# Shaping a nanobody against a GCN5 family acetyltransferase

The target is a GCN5 family acetyltransferase from Sphingomonadaceae.

Target sequence: MAPQDVPTGRVATIITHLEMNEKPALPPVNSSLLLESWPNPAVEEYCALFRKVGEPWMWISRLLTAPDELEAILDDPAVEISIVRDGNQPVGFIELDFRVPGQCEIAFFGLVPSMNGKGHGRWMMNQALNLAWRDGIERVWLHTCTQDSPRALPFYQQCGFRIFKQQIDMIEDPRLTGHLPMSAAPHVPIIR

Starting nanobody, numbered sequentially: QVKLQESGGGLVQPGESLTLSCAVSVRVDDLISDGWYRQAPGKQREMVASIGDTGRTNYLDSVKGRFTVSRDNTKNTVKLQMNSLKPEDTAIYYCNAVPFKRYDRQAYWGQGTQVTVSS

In silico complex, binder last:
């Protein structure tokens, strides 16, 4: 198969899906951060944090979701969101999706850039897995893509996730459509 | 975009069987979940049966033992076998699917097929 051009104004991505089929051992990890439930967040407040955490990595999906549809997701009792705080400051969040029976997706998992590289990732994953593994859950899964940090995939594998599926996708570059600032995801080339 | 088209609805007598089929425009292996919902006049839409990519099924209590959901990977279809039908099963039945796509992570719905069980 010959290489394919990425169309002008688009971003190509490889999406890697990872899973675990049993709760792993979770050795305690200390962190100065706190996790608390964030029930039914207001759409504007959720999107503000989503942008702070996700803009460096070109997170876009919740920003493309129509506001009434997003409100319905955020109000769904099978979608559980927890906010991560440094003192009183929101610095990240974990979104767990239980809408598919027997499964929990870690739909969003991240910290603002200032918290990266400070050893909080394993603590956050322990928190997510303690919440995700409950009676009836047979699989916890997530995805990462080539726009994410290059450390993300090895981190998930070190946490006990195994790759089970890969996909290729192309989207309109959200920096060119105006959904994200031109400064977002500086490691992702712009093709215009 | 995932396109869904239901078929197999109709009018039947109590105790009879129907098989609903849902043609899916993508491979069923590219779906994290799919299933069947129904909506009777004046009622809320309710989940009837679901099947995940792992093969695990889930059923509404009132249809357990009578209905079976399955995937046919060779025909890219999702089926609902409905046995021992009752007047209470009368509804529009909708196929539902959720794909494994990062940027298009939403539920897709068919237009529905009517199932009517005579009283």
């Amino acid at each position: 198969m010959a290489p394919q051009d990425v169309p002008t104004g688009r971003v190509a991505t490889i999406i890697t899906h990872l899973e675990m089929n049993e709760k792993p051992a979770l050795p305690p990890v200390n962190s100065s951060l706190l996790l608390e439930s964030w029930p039914n967040p207001a759409v504007e407040e959720y999107c503000a944090l989503f942008r702070k955490v996700g803009e460096p990595w070109m997170w876009i999906s919740r920003l493309l979701t129509a506001p009434d549809e997003l409100e319905a997701i955020l109000d769904d009792p099978a979608v559980e969101i927890s906010i991560v705080r440094d003192g009183n400051q929101p610095v990240g969040f974990i979104e767990l999706d239980f809408r598919v029976p027997g499964q929990c997706e870690i739909a969003f998992f991240g910290l603002v850039p200032s918290m990266n590289g400070k050893g909080h990732g394993r603590w956050m994953m322990n928190q997510a897995l303690n919440l995700a593994w409950r009676d009836g859950i047979e699989r916890v899964w997530l995805h990462t893509c080539t726009q994410d940090s290059p450390r993300a995939l090895p981190f998930y594998q070190q946490c006990g996730f195994r790759i089970f599926k890969q996909q290729i996708d192309m989207i309109e570059d959200p920096r060119l459509t105006g959904h994200l600032p031109m400064s977002a995801a500086p490691h992702v080339p712009i093709i215009r | 975009q995932v396109k869904l088209q239901e078929s197999g609805g109709g009018l039947v007598q109590p105790g009879e069987s129907l098989t609903l089929s849902c043609a899916v425009s993508v491979r069923v292996d590219d779906l994290i979940s799919d299933g069947w919902y129904r909506q009777a006049p004046g009622k809320q839409r309710e989940m009837v049966a679901s099947i995940g990519d792992t093969g695990r099924t889930n059923y509404l209590d009132s249809v357990k033992g009578r209905f079976t959901v399955s995937r046919d990977n060779t025909k890219n279809t999702v089926k609902l076998q409905m046995n021992s039908l009752k007047p209470e099963d009368t509804a529009i039945y909708y196929c539902n699917a959720v794909p494994f796509k990062r940027y298009d992570r939403q539920a897709y719905w068919g237009q529905g097929t009517q199932v009517t069980v005579s009283s």

Every structure and binding outcome here is a computed prediction, and nothing has been measured.

## Step 1

Q: Is complex formation favoured or disfavoured by the binder substitutions Ser50→Met, Phe100→Leu, Arg102→Trp and Arg105→Thr?

A: Strongly disfavoured, by prediction, and no reliable pose emerges. In the starting design, our first parent, Phe100 in CDR3 rests against target His17, Trp141, Phe164 and Lys165, while Arg102 and Arg105 form salt bridges to target Asp148 and Glu105. Removing the ring and both charges together may cost too much. The parent stays.

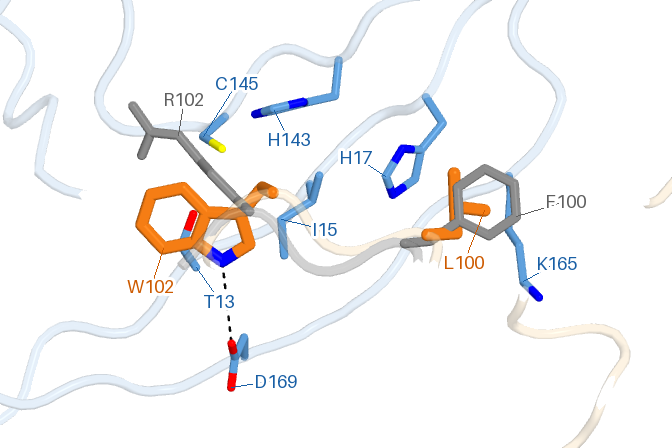
Arg102→Trp and Phe100→Leu near target Ile15, His17 and His143, with old side chains gray, new ones orange and target residues blue. Each close-up shows one of several predicted models, with close polar atoms joined by dashes; the text follows the consensus of the predictions, so the two can differ.

## Step 2

Q: How do Asn58→Ala, Tyr103→Phe and Asp104→Gln change binding?

A: They boost predicted binding, giving a new parent. Phe103 keeps tyrosine's contacts with target Ile60 and Ile171 and adds Thr13, so this greasy patch may have little use for a hydroxyl. Ala58 still meets target Pro101, and position 104 has no steady partner before or after.

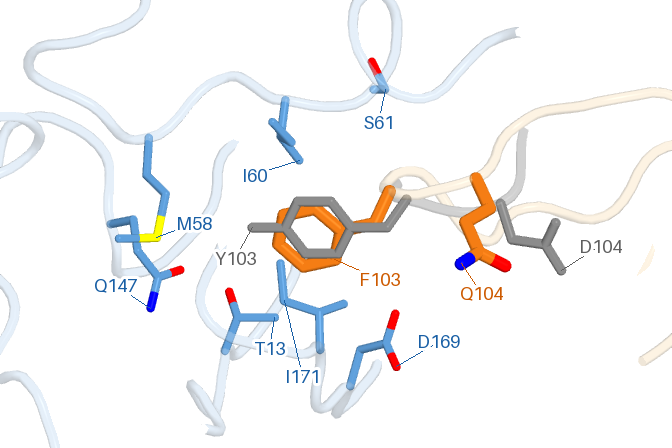
Tyr103→Phe and Asp104→Gln with target Thr13, Ile60 and Ile171.

## Step 3

Q: What do Thr54→Val, Phe100→Arg and Arg105→Lys do to affinity?

A: They sharply reduce predicted affinity and leave the pose uncertain, so we keep the parent. Thr54 only grazes the target, and lysine could in principle preserve the salt bridge to target Glu105. Suspicion falls on Arg100, which brings charge where a ring lay against target Trp141 and Phe164.

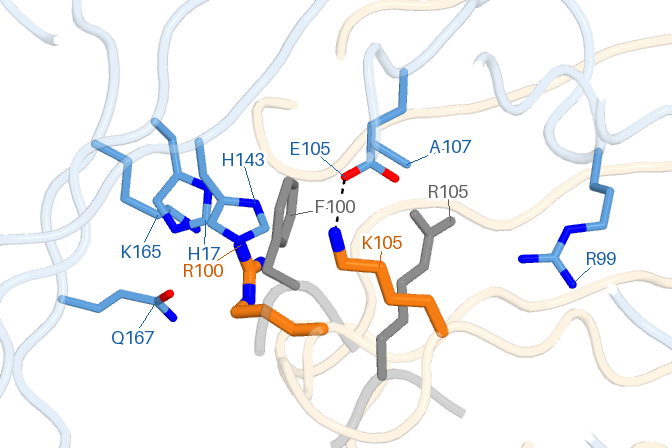
Phe100→Arg and Arg105→Lys with target His17, Glu105 and Lys165.

## Step 4

Q: Do Gly52→Ala and Phe100→Lys favour or disfavour the complex?

A: The prediction strongly disfavours it, again without a dependable pose, and the parent stands. Gly52 in CDR2 merely brushes target Val100, Pro101 and Gln103. Three variants lacking a ring at binder position 100 have now fared badly, suggesting that the aromatic surface around target Trp141 needs one.

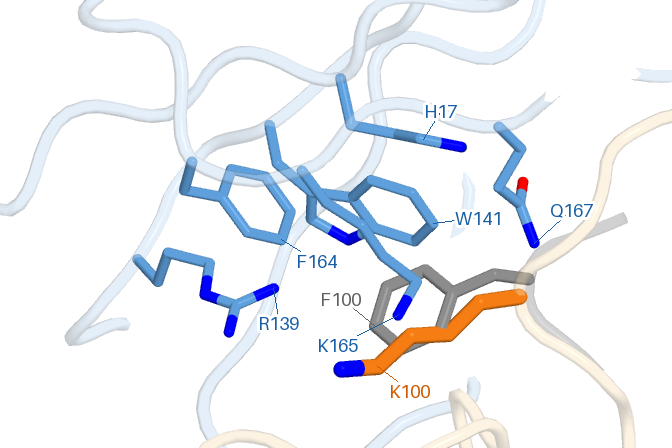
Phe100→Lys laid onto the parent's pose, with target His17, Trp141 and Phe164.

## Step 5

Q: How is binding changed by Ser33→Ala, Gly52→Ala, Arg56→Ile and Arg105→Leu?

A: Modelled binding improves, and all four carry forward. Ile56 trades a salt bridge with target Glu138 for packing against it, and still touches Pro101 and Gly102. Leu105 gives up the bridge to target Glu105 and meets Trp141. Ala33 stays on target Val100.

The pose shifts, bringing binder Phe100 onto target Ile15 and His143 and breaking binder Asp30's bridge to Lys165. Nonpolar packing can apparently replace these charge pairs. Ala52 is tolerated here, which points to Lys100 as the trouble in step 4.

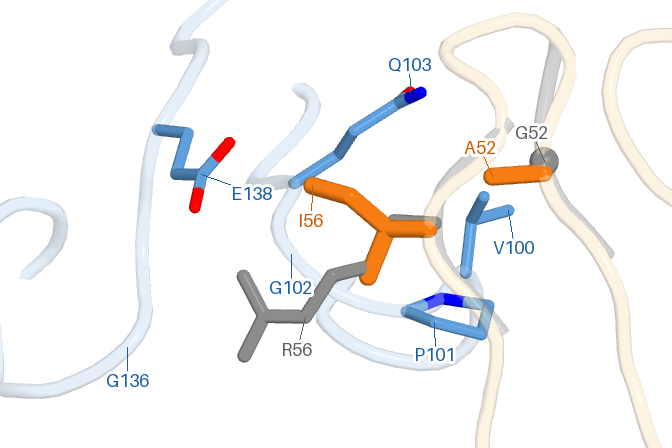
Arg56→Ile and Gly52→Ala with target Pro101, Gly102 and Glu138.

## Step 6

Q: What happens to affinity with Ile32→Leu, Pro99→Val and Phe100→Trp?

A: Predicted affinity rises, and this becomes the parent. Trp100 retains target His17, Trp141 and His143 but loses Ile15; its broader ring plausibly suits these aromatic neighbours. Leu32 in CDR1 stays on target Val100, and Val99 has no steady contact. Binder Ala52 now packs against target Pro101 and Gln104 hydrogen-bonds to target Ser61, so we cannot credit tryptophan alone.

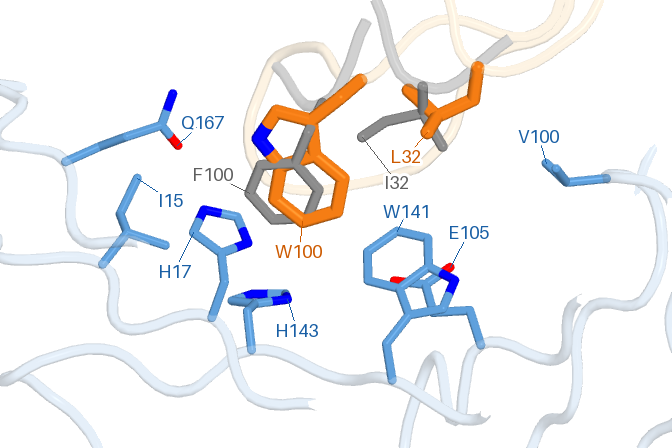
Phe100→Trp and Ile32→Leu with target His17, Val100, Trp141 and His143.

## Step 7

Q: Is the complex favoured or disfavoured by Leu32→Phe, Ile51→Trp and Leu105→Tyr?

A: Heavily disfavoured in the prediction, so the parent remains. Phe32 leaves target Val100 for Trp141, and Trp51 finds no lasting partner. Tyr105 hydrogen-bonds to target Trp141 but loses leucine's backbone bond to Arg99 and its packing on Glu105. The added bulk may unseat the binder, whose Ala52 also leaves target Pro101.

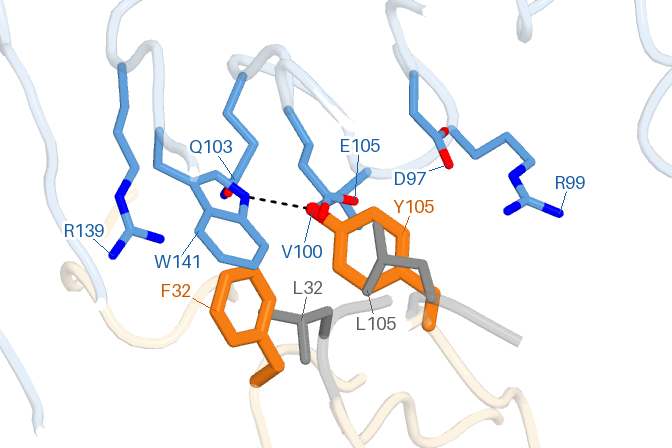
Leu105→Tyr and Leu32→Phe with target Arg99, Val100 and Trp141.

## Step 8

Q: How do Ser50→Gly, Ala52→Phe and Ala107→Asp alter binding?

A: They severely erode predicted binding, with no trustworthy pose, and are dropped. The parent's Ser50 and Ala52 both sit against target Pro101. Glycine removes one contacting side chain, and phenylalanine probably overfills the other's space. Ala107 only skims target Arg99.

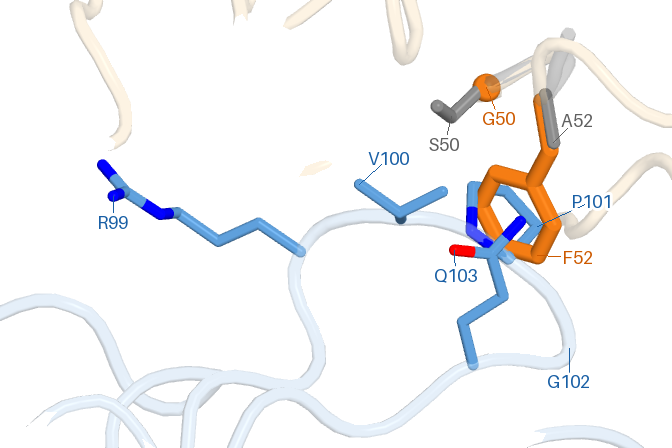
Ala52→Phe and Ser50→Gly laid onto the parent's pose, with target Val100 and Pro101.

## Step 9

Q: What do Leu32→Phe, Val98→Phe and Leu105→Phe do to affinity?

A: Computed affinity falls steeply, and we keep the parent. Phe32 again abandons target Val100, Phe98 settles against target Arg99 and Val100, and Phe105 loses target Asp97 and Glu105. Despite new polar contacts elsewhere, binder Ala52 and Ile56 come off target Pro101. As in step 7, extra rings seem to dislodge CDR2.

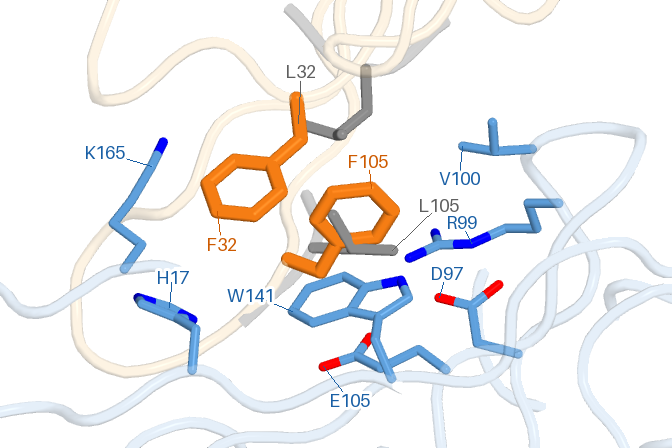
Leu105→Phe and Leu32→Phe with target Val100, Glu105 and Trp141.

## Step 10

Q: Do Asp34→Ser and Gln106→Leu favour or disfavour complex formation?

A: They favour it in the model, making a new parent. Neither residue at position 34 holds a steady contact, and Leu106 only grazes target Ile73 and Arg99. Binder Gln104 switches its hydrogen bond to the backbone of target Ser61. These small changes do not clearly explain the gain.

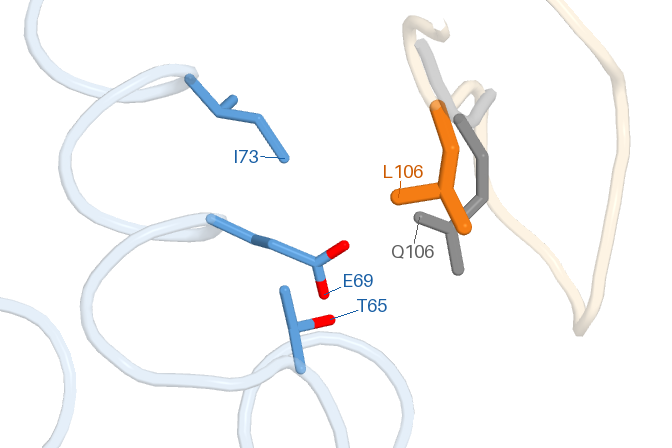
Gln106→Leu with target Thr65, Glu69 and Ile73.

## Step 11

Q: How does binding respond to Thr54→Glu, Leu105→Asn and Leu106→Val?

A: Predicted binding erodes greatly, and the parent stays. Asn105 gains hydrogen bonds to target Asp97 and Glu105 but stops packing on Trp141. Glu54 bonds to target Gln103 while binder Asp53 lets go of it, and Val106 has no steady partner. The new bonds, which must compete with water, may not repay the lost packing.

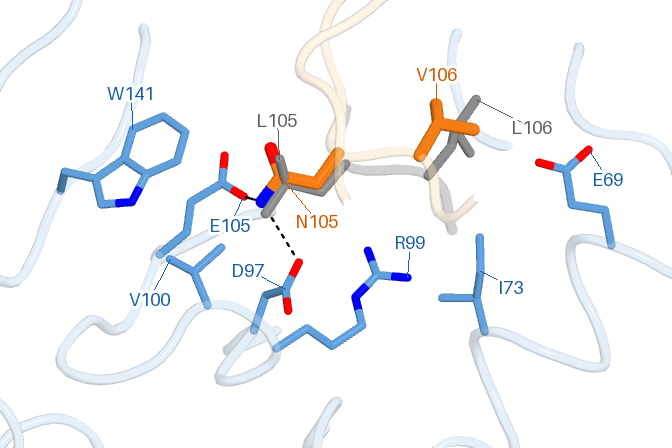
Leu105→Asn and Leu106→Val with target Asp97, Glu105 and Trp141.

## Step 12

Q: What is the effect on affinity of Ala33→Tyr and Ala107→Gln?

A: A large predicted drop, so neither is kept. Gln107 remains peripheral. Tyr33 reaches beyond target Val100 to Pro101, while binder Ser50, Ala52 and Ile56 all lose that proline. The large ring probably wedges CDR2 away.

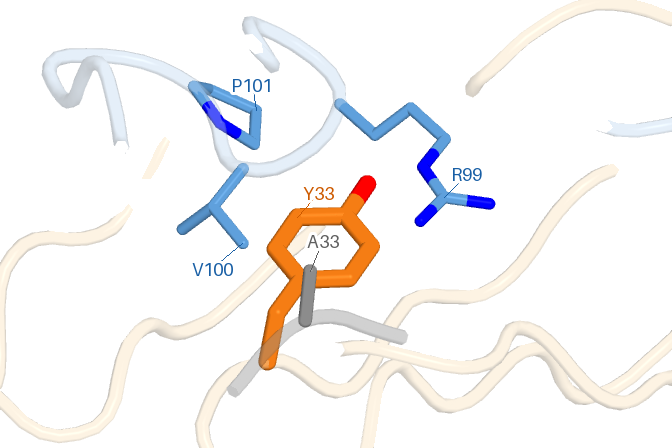
Ala33→Tyr with target Arg99, Val100 and Pro101.

## Step 13

Q: Is complex formation favoured or disfavoured by Ala33→Arg, Thr54→Leu, Arg102→Ala and Phe103→Leu?

A: Disfavoured, the prediction says, and the parent holds. Leu103 keeps target Ile15 and Cys145 but loses Thr13 and Ile171, suggesting it is too small to span the patch. Arg33 bonds to the backbone of target Arg99 and reaches Pro101, which binder Ser50 loses. Positions 54 and 102 make only glancing contact.

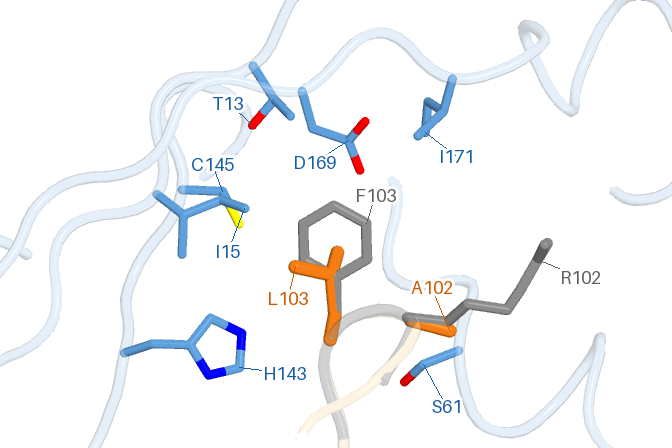
Phe103→Leu and Arg102→Ala with target Thr13, Ile15, Cys145 and Ile171.

## Step 14

Q: How do Leu32→Gly, Thr54→Pro and Ala58→Ser change binding?

A: They weaken modelled binding and are set aside. Without a side chain, Gly32 scarcely reaches target Val100, while Ser58 preserves contact with target Pro101. Pro54 may reshape CDR2, since binder Asp53 loses target Gln103 and Ile56 loses target Glu138.

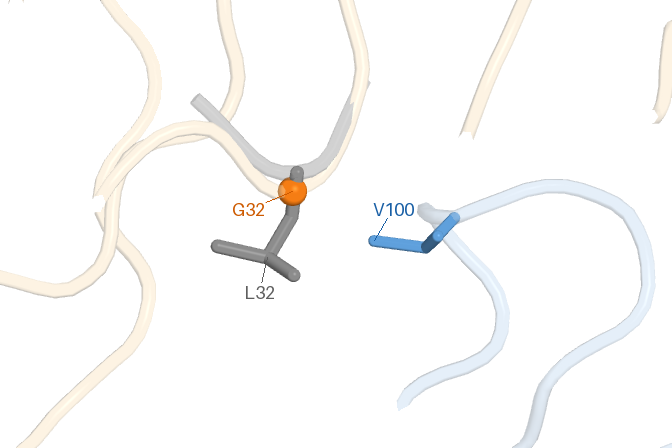
Leu32→Gly with target Val100.

## Step 15

Q: What do Ala33→Pro, Ala52→Val and Phe103→Arg do to affinity?

A: They greatly reduce predicted affinity, leaving the parent in place. Arg103 gains a salt bridge to target Asp169 and a hydrogen bond to Thr13, but loses Ile171. Pro33 and Val52 both touch target Pro101, while binder Ser50 and Ile56 come away. Crowding there and charge on a greasy patch may both contribute.

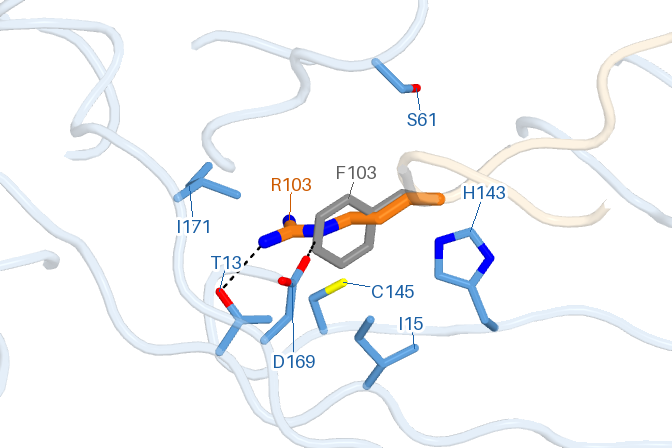
Phe103→Arg with target Thr13, Asp169 and Ile171.

## What the predictions favour

The best design comes from step 10 and also carries the substitutions from steps 2, 5 and 6. It is predicted to bind far better than the start, with a confidently modelled interface.

Final sequence: QVKLQESGGGLVQPGESLTLSCAVSVRVDDLLASGWYRQAPGKQREMVASIADTGITAYLDSVKGRFTVSRDNTKNTVKLQMNSLKPEDTAIYYCNAVVWKRFQLLAYWGQGTQVTVSS

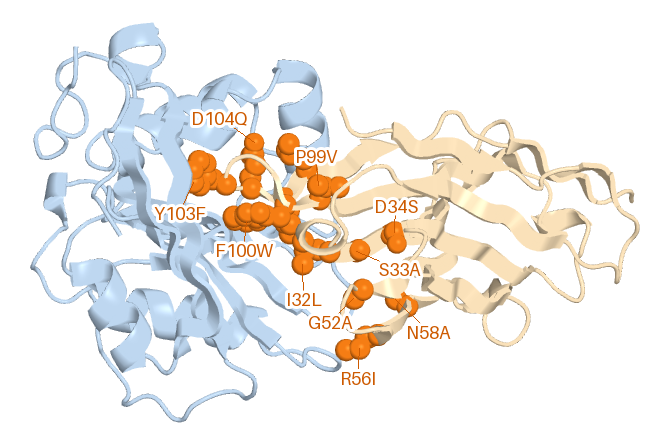
The final complex, with the target pale blue, the binder pale orange and side chains that differ from the start as orange spheres.

Because substitutions come in groups, individual preferences are inferences. In CDR3, the predictions favour an aromatic at position 100, with tryptophan against target His17, Trp141 and His143, and phenylalanine at 103 across target Thr13, Ile15, Cys145 and Ile171. Binder Leu105 packs on target Glu105 and Trp141 and makes a backbone bond to Arg99. Binder Gln104 supplies hydrogen bonds to target Ser61, Arg62 and Thr65.

Around target Val100 and Pro101, they favour a close fit: small binder residues at 33, 50, 52 and 58, and aliphatic ones at 32 and 56, with Asp53 bonding to target Gln103.

They disfavour positive charge at binder positions 100 and 103, extra bulk at 33 and 52, rings at 32 and 105, and polar contacts gained at the expense of this packing.